Biochemist: The target is a DUF2553 family protein from Xylanibacillus composti: MQIHIEQASMERTEDKRFVGKVYVRVEGHKQPYEIIVDSKNMKDWGYALYFQRDSGPEEEIDALDAYIDEHEDVFERIVQAAKDAYQEGKERD

The starting binder is a nanobody, numbered sequentially: QVKLEESGGGSVQAGGSLRLSCAASGHIDPLSYVGWFRQVPGKEREGVARILVITGSTWYADSVRDRFTISQDNAKNTVYLQMNSLKLEDTAIYYCTLEVYFSRGGAGRYEVWGQGTQVTVSS

The predicted pose of the binder on its target:
Amino acid sequence: MQIHIEQASMERTEDKRFVGKVYVRVEGHKQPYEIIVDSKNMKDWGYALYFQRDSGPEEEIDALDAYIDEHEDVFERIVQAAKDAYQEGKERD
Amino acid sequence: QVKLEESGGGSVQAGGSLRLSCAASGHIDPLSYVGWFRQVPGKEREGVARILVITGSTWYADSVRDRFTISQDNAKNTVYLQMNSLKLEDTAIYYCTLEVYFSRGGAGRYEVWGQGTQVTVSS
């Protein structure tokens, strides 16, 4: 499965959580995705997976979810994109 | 299980405003989107607006951008849709929705829909 990270951002909430948004496109899939990652400590990450705009095929989003679950390096790549975006934002401030 | 209850629908003249409310009962996961879909009978449902509970980040369909505003009051477990400058084409049944997508031992994709509230715009 070829996953393209299109855009990433991360912010810190008022309750001190890190919340990242990572927009991804999968080659051959009909709709782009939004992946939300969160952590209190930048070490332990949860995530949620959504279609970015309009709903697409359920079997395609389920396949992406399973692929991320089975490939830790892919998950780490997604998280790292959000982390990099956060650090770039701090350097500009 | 979370339940969603919409209110605030009704009839209004074109150019007017309405405010829809969606009250949630039960715990909402902070990574959830809460939002609104609408349906004209005989057509497919379309997304209108949604808000990410944990950040307050919003999304709007192009057809409603700059006319509708979604907001939340987390103390009341309630999401609002302020609809301004209403047009005849905004006539539909409006559904409040909650989407939660958990991975790694979660329940998988989970959606809750309210019963819907009618919005009718007349000239």

Structural biologist: Every structure and binding effect here is computed, not measured.

Biochemist: The first mutant changes the binder's Tyr33 to Val and Arg50 to Asp. Tyr33 in CDR1 hydrogen-bonds to target Glu34 and packs against Tyr50, while Arg50 in CDR2 grazes target Phe51 and Gln52. Which way does binding move?

Structural biologist: Sharply downward in the prediction, with no reliable pose. Losing the ring may matter, but the replacements can't be separated. The starting design remains the reference, our best so far.

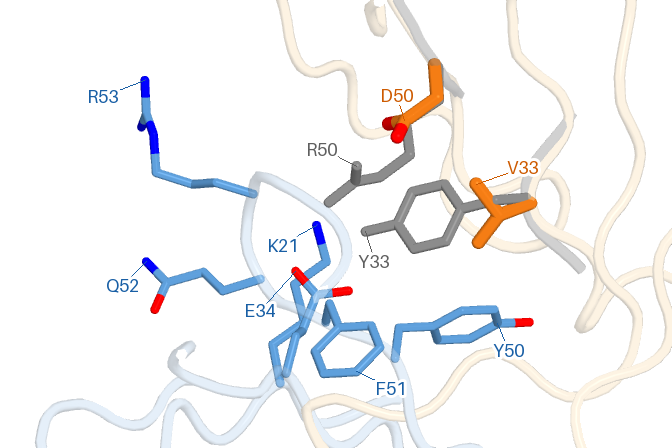
Tyr33 to Val and Arg50 to Asp, overlaid on the earlier pose near target Glu34, Tyr50 and Phe51, with old side chains gray, new ones orange and target residues blue. Each close-up shows one of several predicted models, with close polar atoms joined by dashes; some don't hold up in repeat predictions, and the text doesn't count them.

Biochemist: Suppose CDR3 has Arg104 to His and Arg109 to Lys. Arg104 lies against target Tyr47 and salt-bridges Glu72; Arg109 skims Glu58 and Ile61. A poorer binder?

Structural biologist: No, predicted to be about as good. His104 keeps target Tyr47, adding a backbone bond there, and reaches Phe75 and Asp69. Lys109 pairs with Glu58 and Asp62. These gains may offset the lost bridge. The reference stands.

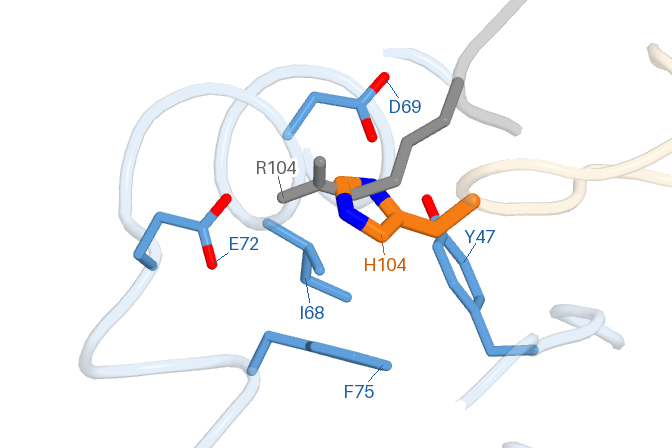
Arg104 to His beside target Tyr47, Asp69, Glu72 and Phe75.

Biochemist: In CDR2, Leu52 rests on target Ile36, and Thr55 on Glu11 and Val19. Does Leu52 to Val with Thr55 to Ala at least match the reference?

Structural biologist: No, predicted binding falls short, and the pose is uncertain. Both side chains shrink, perhaps loosening the fit against the target's strands.

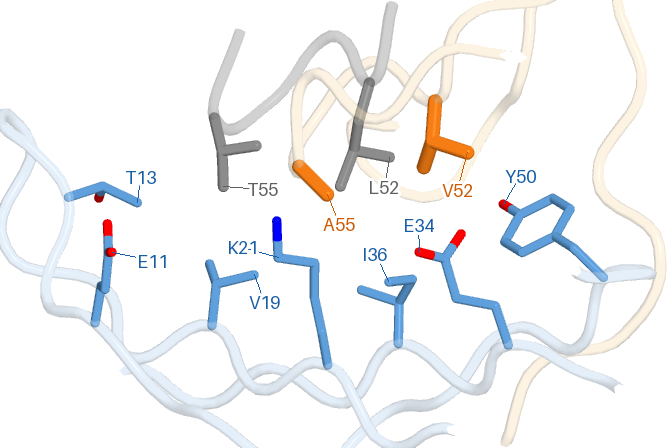
Leu52 to Val and Thr55 to Ala near target Glu11, Val19 and Ile36.

Biochemist: Leu31 in CDR1 packs against target Asp38, Tyr47 and Ala48, and its backbone bonds to Tyr50. Which direction for Leu31 to Tyr?

Structural biologist: Downward: computed binding deteriorates, and no dependable pose emerges. The ring may be too bulky here.

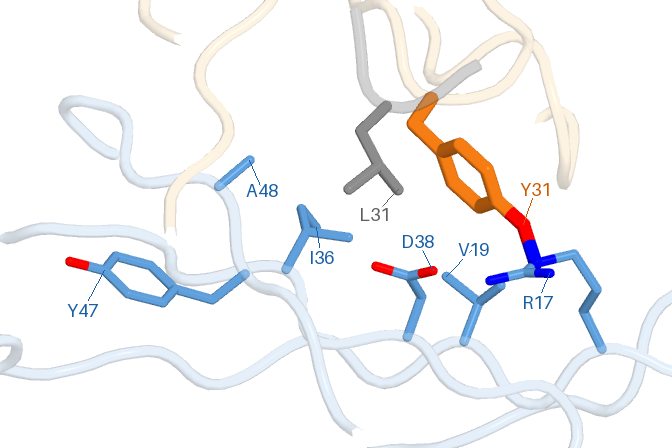
Leu31 to Tyr near target Asp38, Tyr47 and Ala48.

Biochemist: Tyr101 in CDR3 touches target Leu49, Ile61 and Asp65 and hydrogen-bonds to Asp62. Would Tyr101 to Ile weaken binding?

Structural biologist: No, it is predicted to be about as good, though not adopted. Ile101 keeps only target Ile61, suggesting that the tyrosine's other contacts are dispensable.

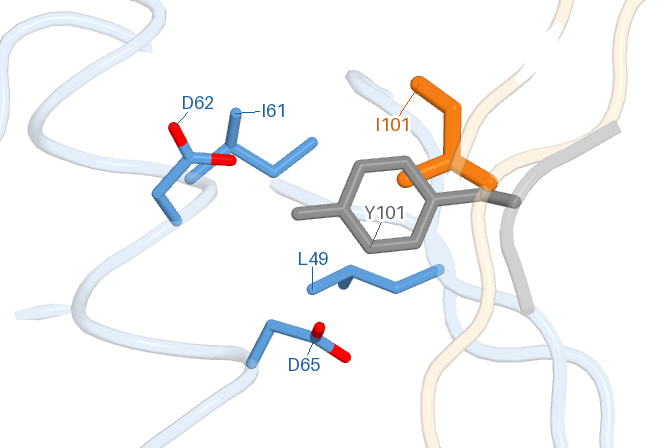
Tyr101 to Ile beside target Leu49, Ile61 and Asp62.

Biochemist: Ser57 in CDR2 hydrogen-bonds to target Lys21. Does Ser57 to Asp hold its own against the reference?

Structural biologist: Yes, and surpasses it in predicted binding. Asp57 packs against target Lys21 and forms a salt bridge, which apparently outweighs repulsion from nearby Glu11. This becomes the reference.

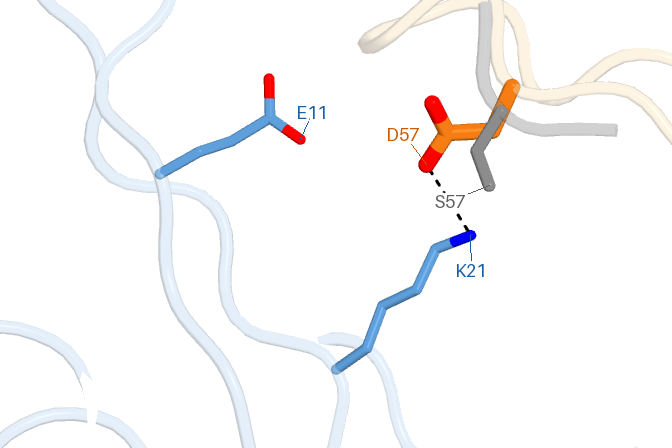
Ser57 to Asp near target Glu11 and Lys21.

Biochemist: Back to Leu31, against target Asp38, Tyr47 and Ala48. What does Leu31 to Phe do?

Structural biologist: Predicted binding drops steeply, with no trustworthy pose. Both aromatics lose, which points to ring size or shape rather than tyrosine's hydroxyl.

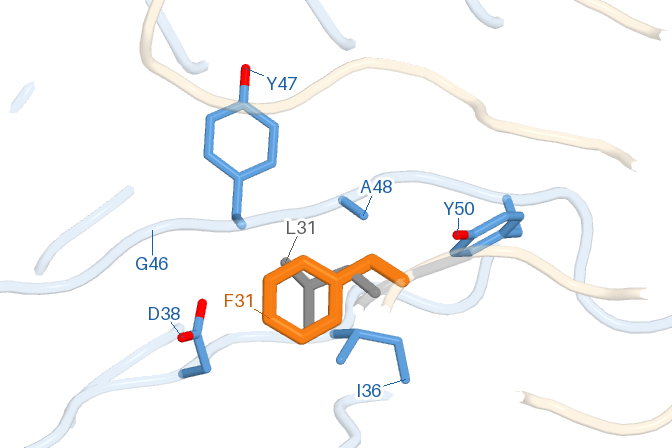
Leu31 to Phe near target Asp38, Tyr47 and Ala48.

Biochemist: Next door, Ser32 just brushes target Tyr50. Would Ser32 to Ala make a poorer binder?

Structural biologist: No, about as good in the model. Alanine brushes the same residue, so the hydroxyl seems unimportant. The reference is unchanged.

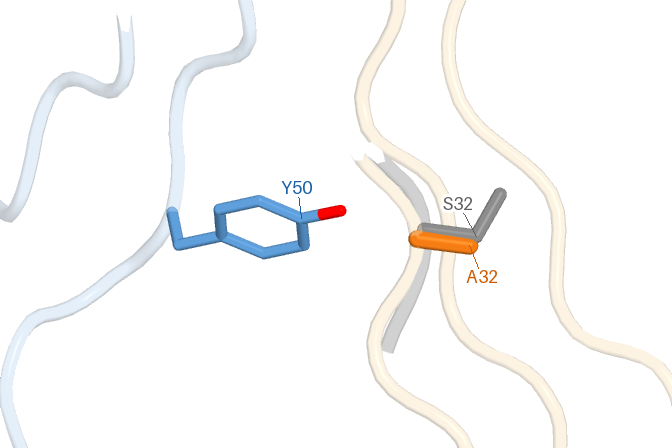
Ser32 to Ala beside target Tyr50.

Biochemist: Does Tyr33 to Leu clear the bar? The tyrosine holds target Glu34 and Tyr50.

Structural biologist: No, it is predicted to fall far short. Leu33 still packs against target Tyr50 and bonds to it through the backbone, but the Glu34 hydrogen bond is gone. Binder Thr55 also leaves target Val19, and binder Asp57 nears Glu34's like charge. Tyrosine probably both bonds and helps position CDR2.

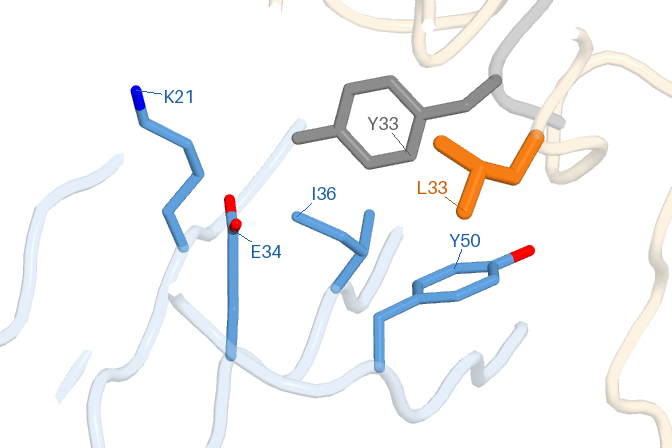
Tyr33 to Leu near target Glu34, Ile36 and Tyr50.

Biochemist: Now Ile54 to Pro with Tyr101 to Phe. Ile54 in CDR2 contacts target Val19 and Asp38; Tyr101 contacts Leu49, Ile61 and Asp62. Up or down?

Structural biologist: Far down in the prediction, without a credible pose. Since position 101 tolerated isoleucine, I suspect proline distorts CDR2, but it wasn't tried alone.

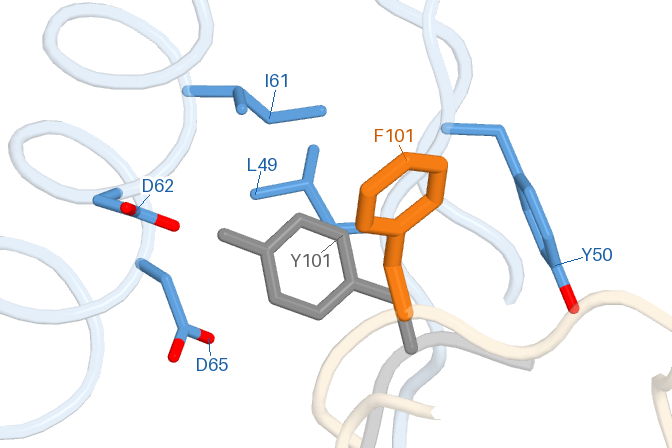
Tyr101 to Phe near target Leu49, Ile61 and Asp62.

Biochemist: In this reference, Arg109 salt-bridges target Glu58. Would Arg109 to Gly hurt?

Structural biologist: No, computed binding is about the same, and the reference stays. Glycine makes no lasting contact, and binder Ser103 loses its bond to target Asp65. However, binder Phe102 gains a backbone bond to target Leu49 and packs against Ile61, which may compensate.

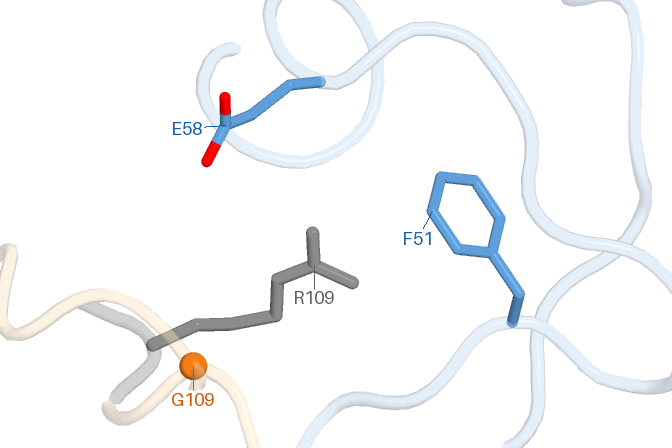
Arg109 to Gly near target Phe51 and Glu58.

Biochemist: Gly105 in CDR3 hardly reaches target Asp69. Is Gly105 to His at least as good?

Structural biologist: Yes, it matches the reference in predicted binding, without displacing it. Histidine finds no stable partner, so this position seems peripheral.

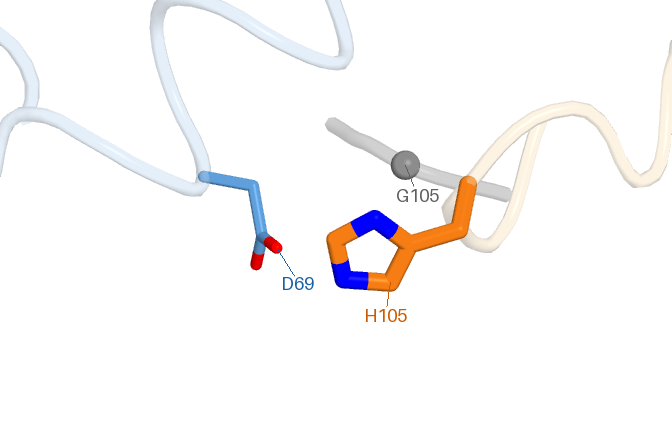
Gly105 to His near target Asp69, with the old binder overlaid on the new pose.

Biochemist: Which way for Tyr101 to Arg with Gly105 to Val? They start against target Leu49, Ile61 and Asp62, and near Asp69, respectively.

Structural biologist: Downward, by prediction. Arg101 salt-bridges target Glu58, bonds to Leu49's backbone and packs against Leu49, Tyr50 and Ile61. Val105 scarcely meets Asp69, and binder Ser103 releases target Asp65. These contacts don't explain the decline or single out either replacement.

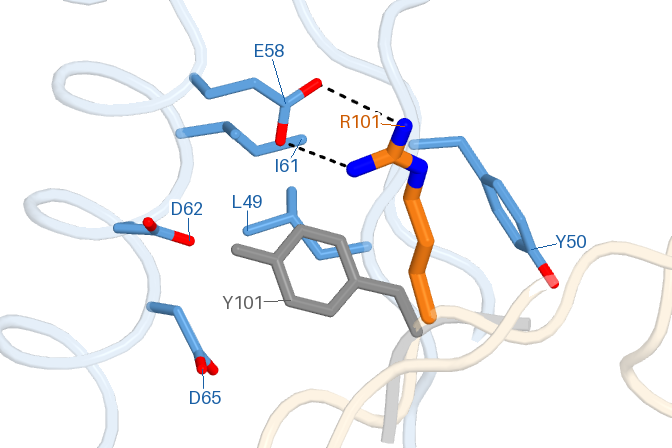
Tyr101 to Arg near target Leu49, Glu58 and Ile61.

Biochemist: Suppose we have Leu52 to Gln, where leucine rests on target Ile36. A poorer binder?

Structural biologist: Yes, a poorer one in the model. Glutamine still reaches Ile36, but binder Thr55 loses target Val19, and binder Glu99 loses its backbone bond to target Tyr50. A polar amide probably suits this hydrophobic spot less well.

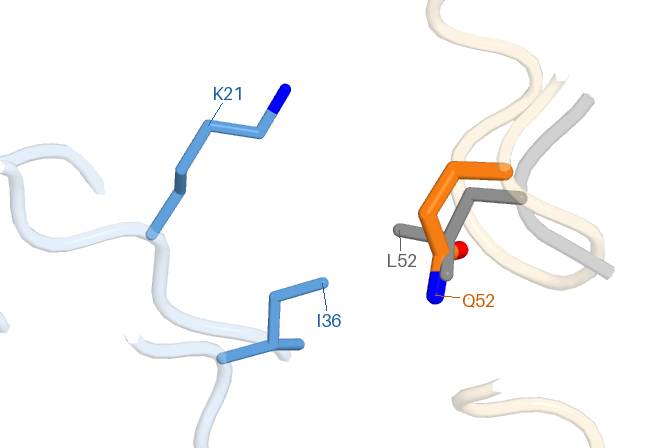
Leu52 to Gln beside target Lys21 and Ile36.

Biochemist: And does Leu52 to Ser, at that same Ile36 contact, meet the bar?

Structural biologist: No, predicted binding falls well short. Serine hardly reaches Ile36, and binder Thr55 again leaves target Val19. Taken with glutamine and the valine double mutant, this suggests a need for both length and hydrophobicity.

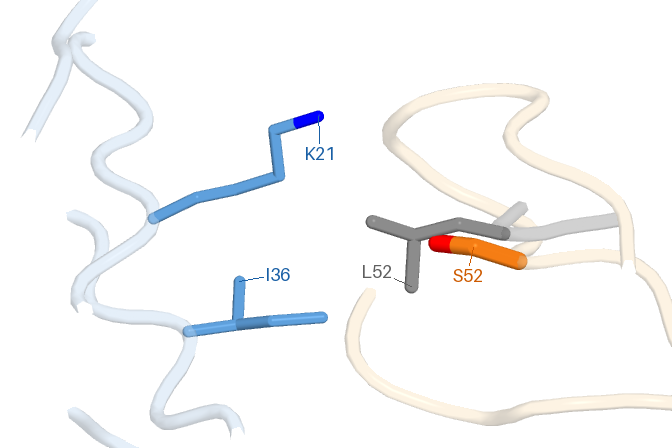
Leu52 to Ser beside target Lys21 and Ile36.

Biochemist: Next is Asp57 to Leu with Glu99 to Ile. Asp57 pairs with target Lys21; Glu99 in CDR3 packs against target Tyr50 and bonds to it through the backbone. Which direction?

Structural biologist: Downward: modelled binding deteriorates. Ile99 preserves the Tyr50 contacts, while Leu57 touches Lys21 without a salt bridge. That loss is the likelier cause, though the replacements came together.

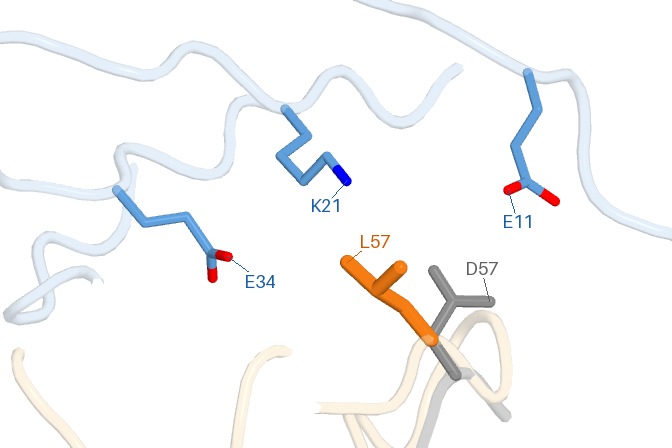
Asp57 to Leu near target Glu11, Lys21 and Glu34.

Biochemist: Ser103 in CDR3 lies against target Tyr47 and hydrogen-bonds to Asp65. Would Ser103 to Gly weaken binding?

Structural biologist: Yes, it is predicted to. Glycine only grazes both. The Asp65 bond vanished harmlessly in the Arg109 to Gly mutant, so lost packing or a floppier loop may matter more.

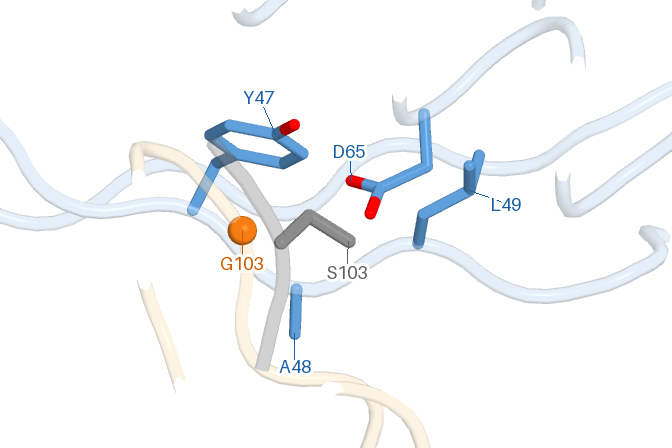
Ser103 to Gly near target Tyr47 and Asp65.

Biochemist: Does Glu99 to Gln with Tyr101 to Gly measure up? Glu99 contacts target Tyr50, and Tyr101 contacts Leu49, Ile61 and Asp62.

Structural biologist: Yes, it surpasses the reference in predicted binding and replaces it. Both new residues bond to target Tyr50 through their backbones. Binder Phe102 now packs against target Leu49 and pairs with its backbone, while binder Ser103 lets go of target Asp65. Removing the ring may let CDR3 settle closer, and glutamine removes a negative charge facing an acidic target, but neither can be credited alone.

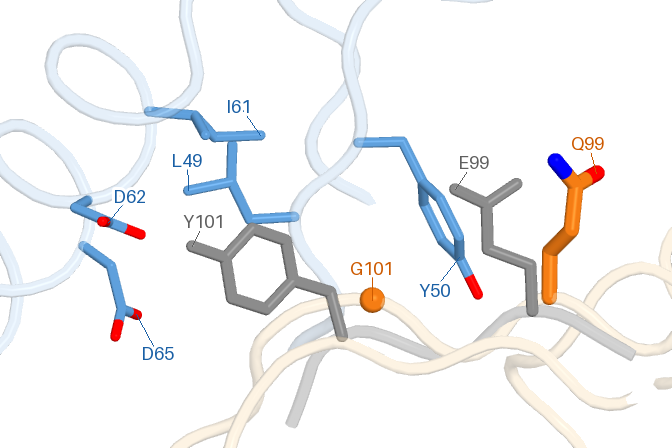
Glu99 to Gln and Tyr101 to Gly near target Leu49, Tyr50 and Ile61.

Biochemist: Besides that backbone pairing, Phe102 packs against target Leu49, Ile61, Asp62 and Asp65. Which way does Phe102 to Tyr go?

Structural biologist: Upward: predicted binding improves, making this the reference. Tyr102 keeps the same contacts, while binder Arg109 gains target Phe51 and binder Arg50 loses a salt bridge to target Asp54. A hydroxyl may suit the acidic surroundings, but no new hydrogen bond appears to explain the gain.

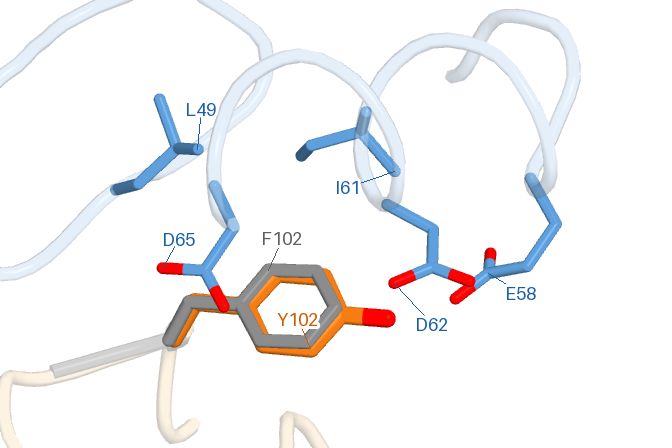
Phe102 to Tyr among target Leu49, Ile61, Asp62 and Asp65.

Biochemist: Which design is best overall?

Structural biologist: That one, carrying Ser57 to Asp, Glu99 to Gln, Tyr101 to Gly and Phe102 to Tyr. It is predicted to bind far better than the start, with a confidently modelled interface: QVKLEESGGGSVQAGGSLRLSCAASGHIDPLSYVGWFRQVPGKEREGVARILVITGDTWYADSVRDRFTISQDNAKNTVYLQMNSLKLEDTAIYYCTLQVGYSRGGAGRYEVWGQGTQVTVSS

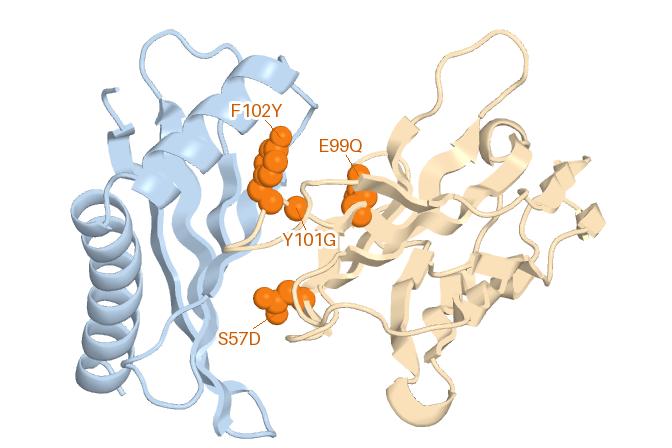
The final complex, with the target pale blue, the binder pale orange and changed side chains as orange spheres.

Biochemist: So what does this target want from a binder?

Structural biologist: Against its strands, the predictions favor Leu31 beside target Asp38 and Ala48, Tyr33 bonding to target Glu34, and Leu52 on target Ile36. Binder Ile54 and Thr55 cover target Val19, and an acidic residue at 57 suits target Lys21.

In CDR3, they favor Gln99 and Gly101 together, with backbone bonds to target Tyr50, and Tyr102 between target Leu49 and the helical Ile61, Asp62 and Asp65. Binder Arg104 and Arg109 pair with target Glu72 and Glu58, but appear replaceable, as do Ser32 and Gly105.

They argue against aromatics at binder position 31, aliphatic residues at 33, short or polar residues at 52, glycine at 103 and, less certainly, proline at 54.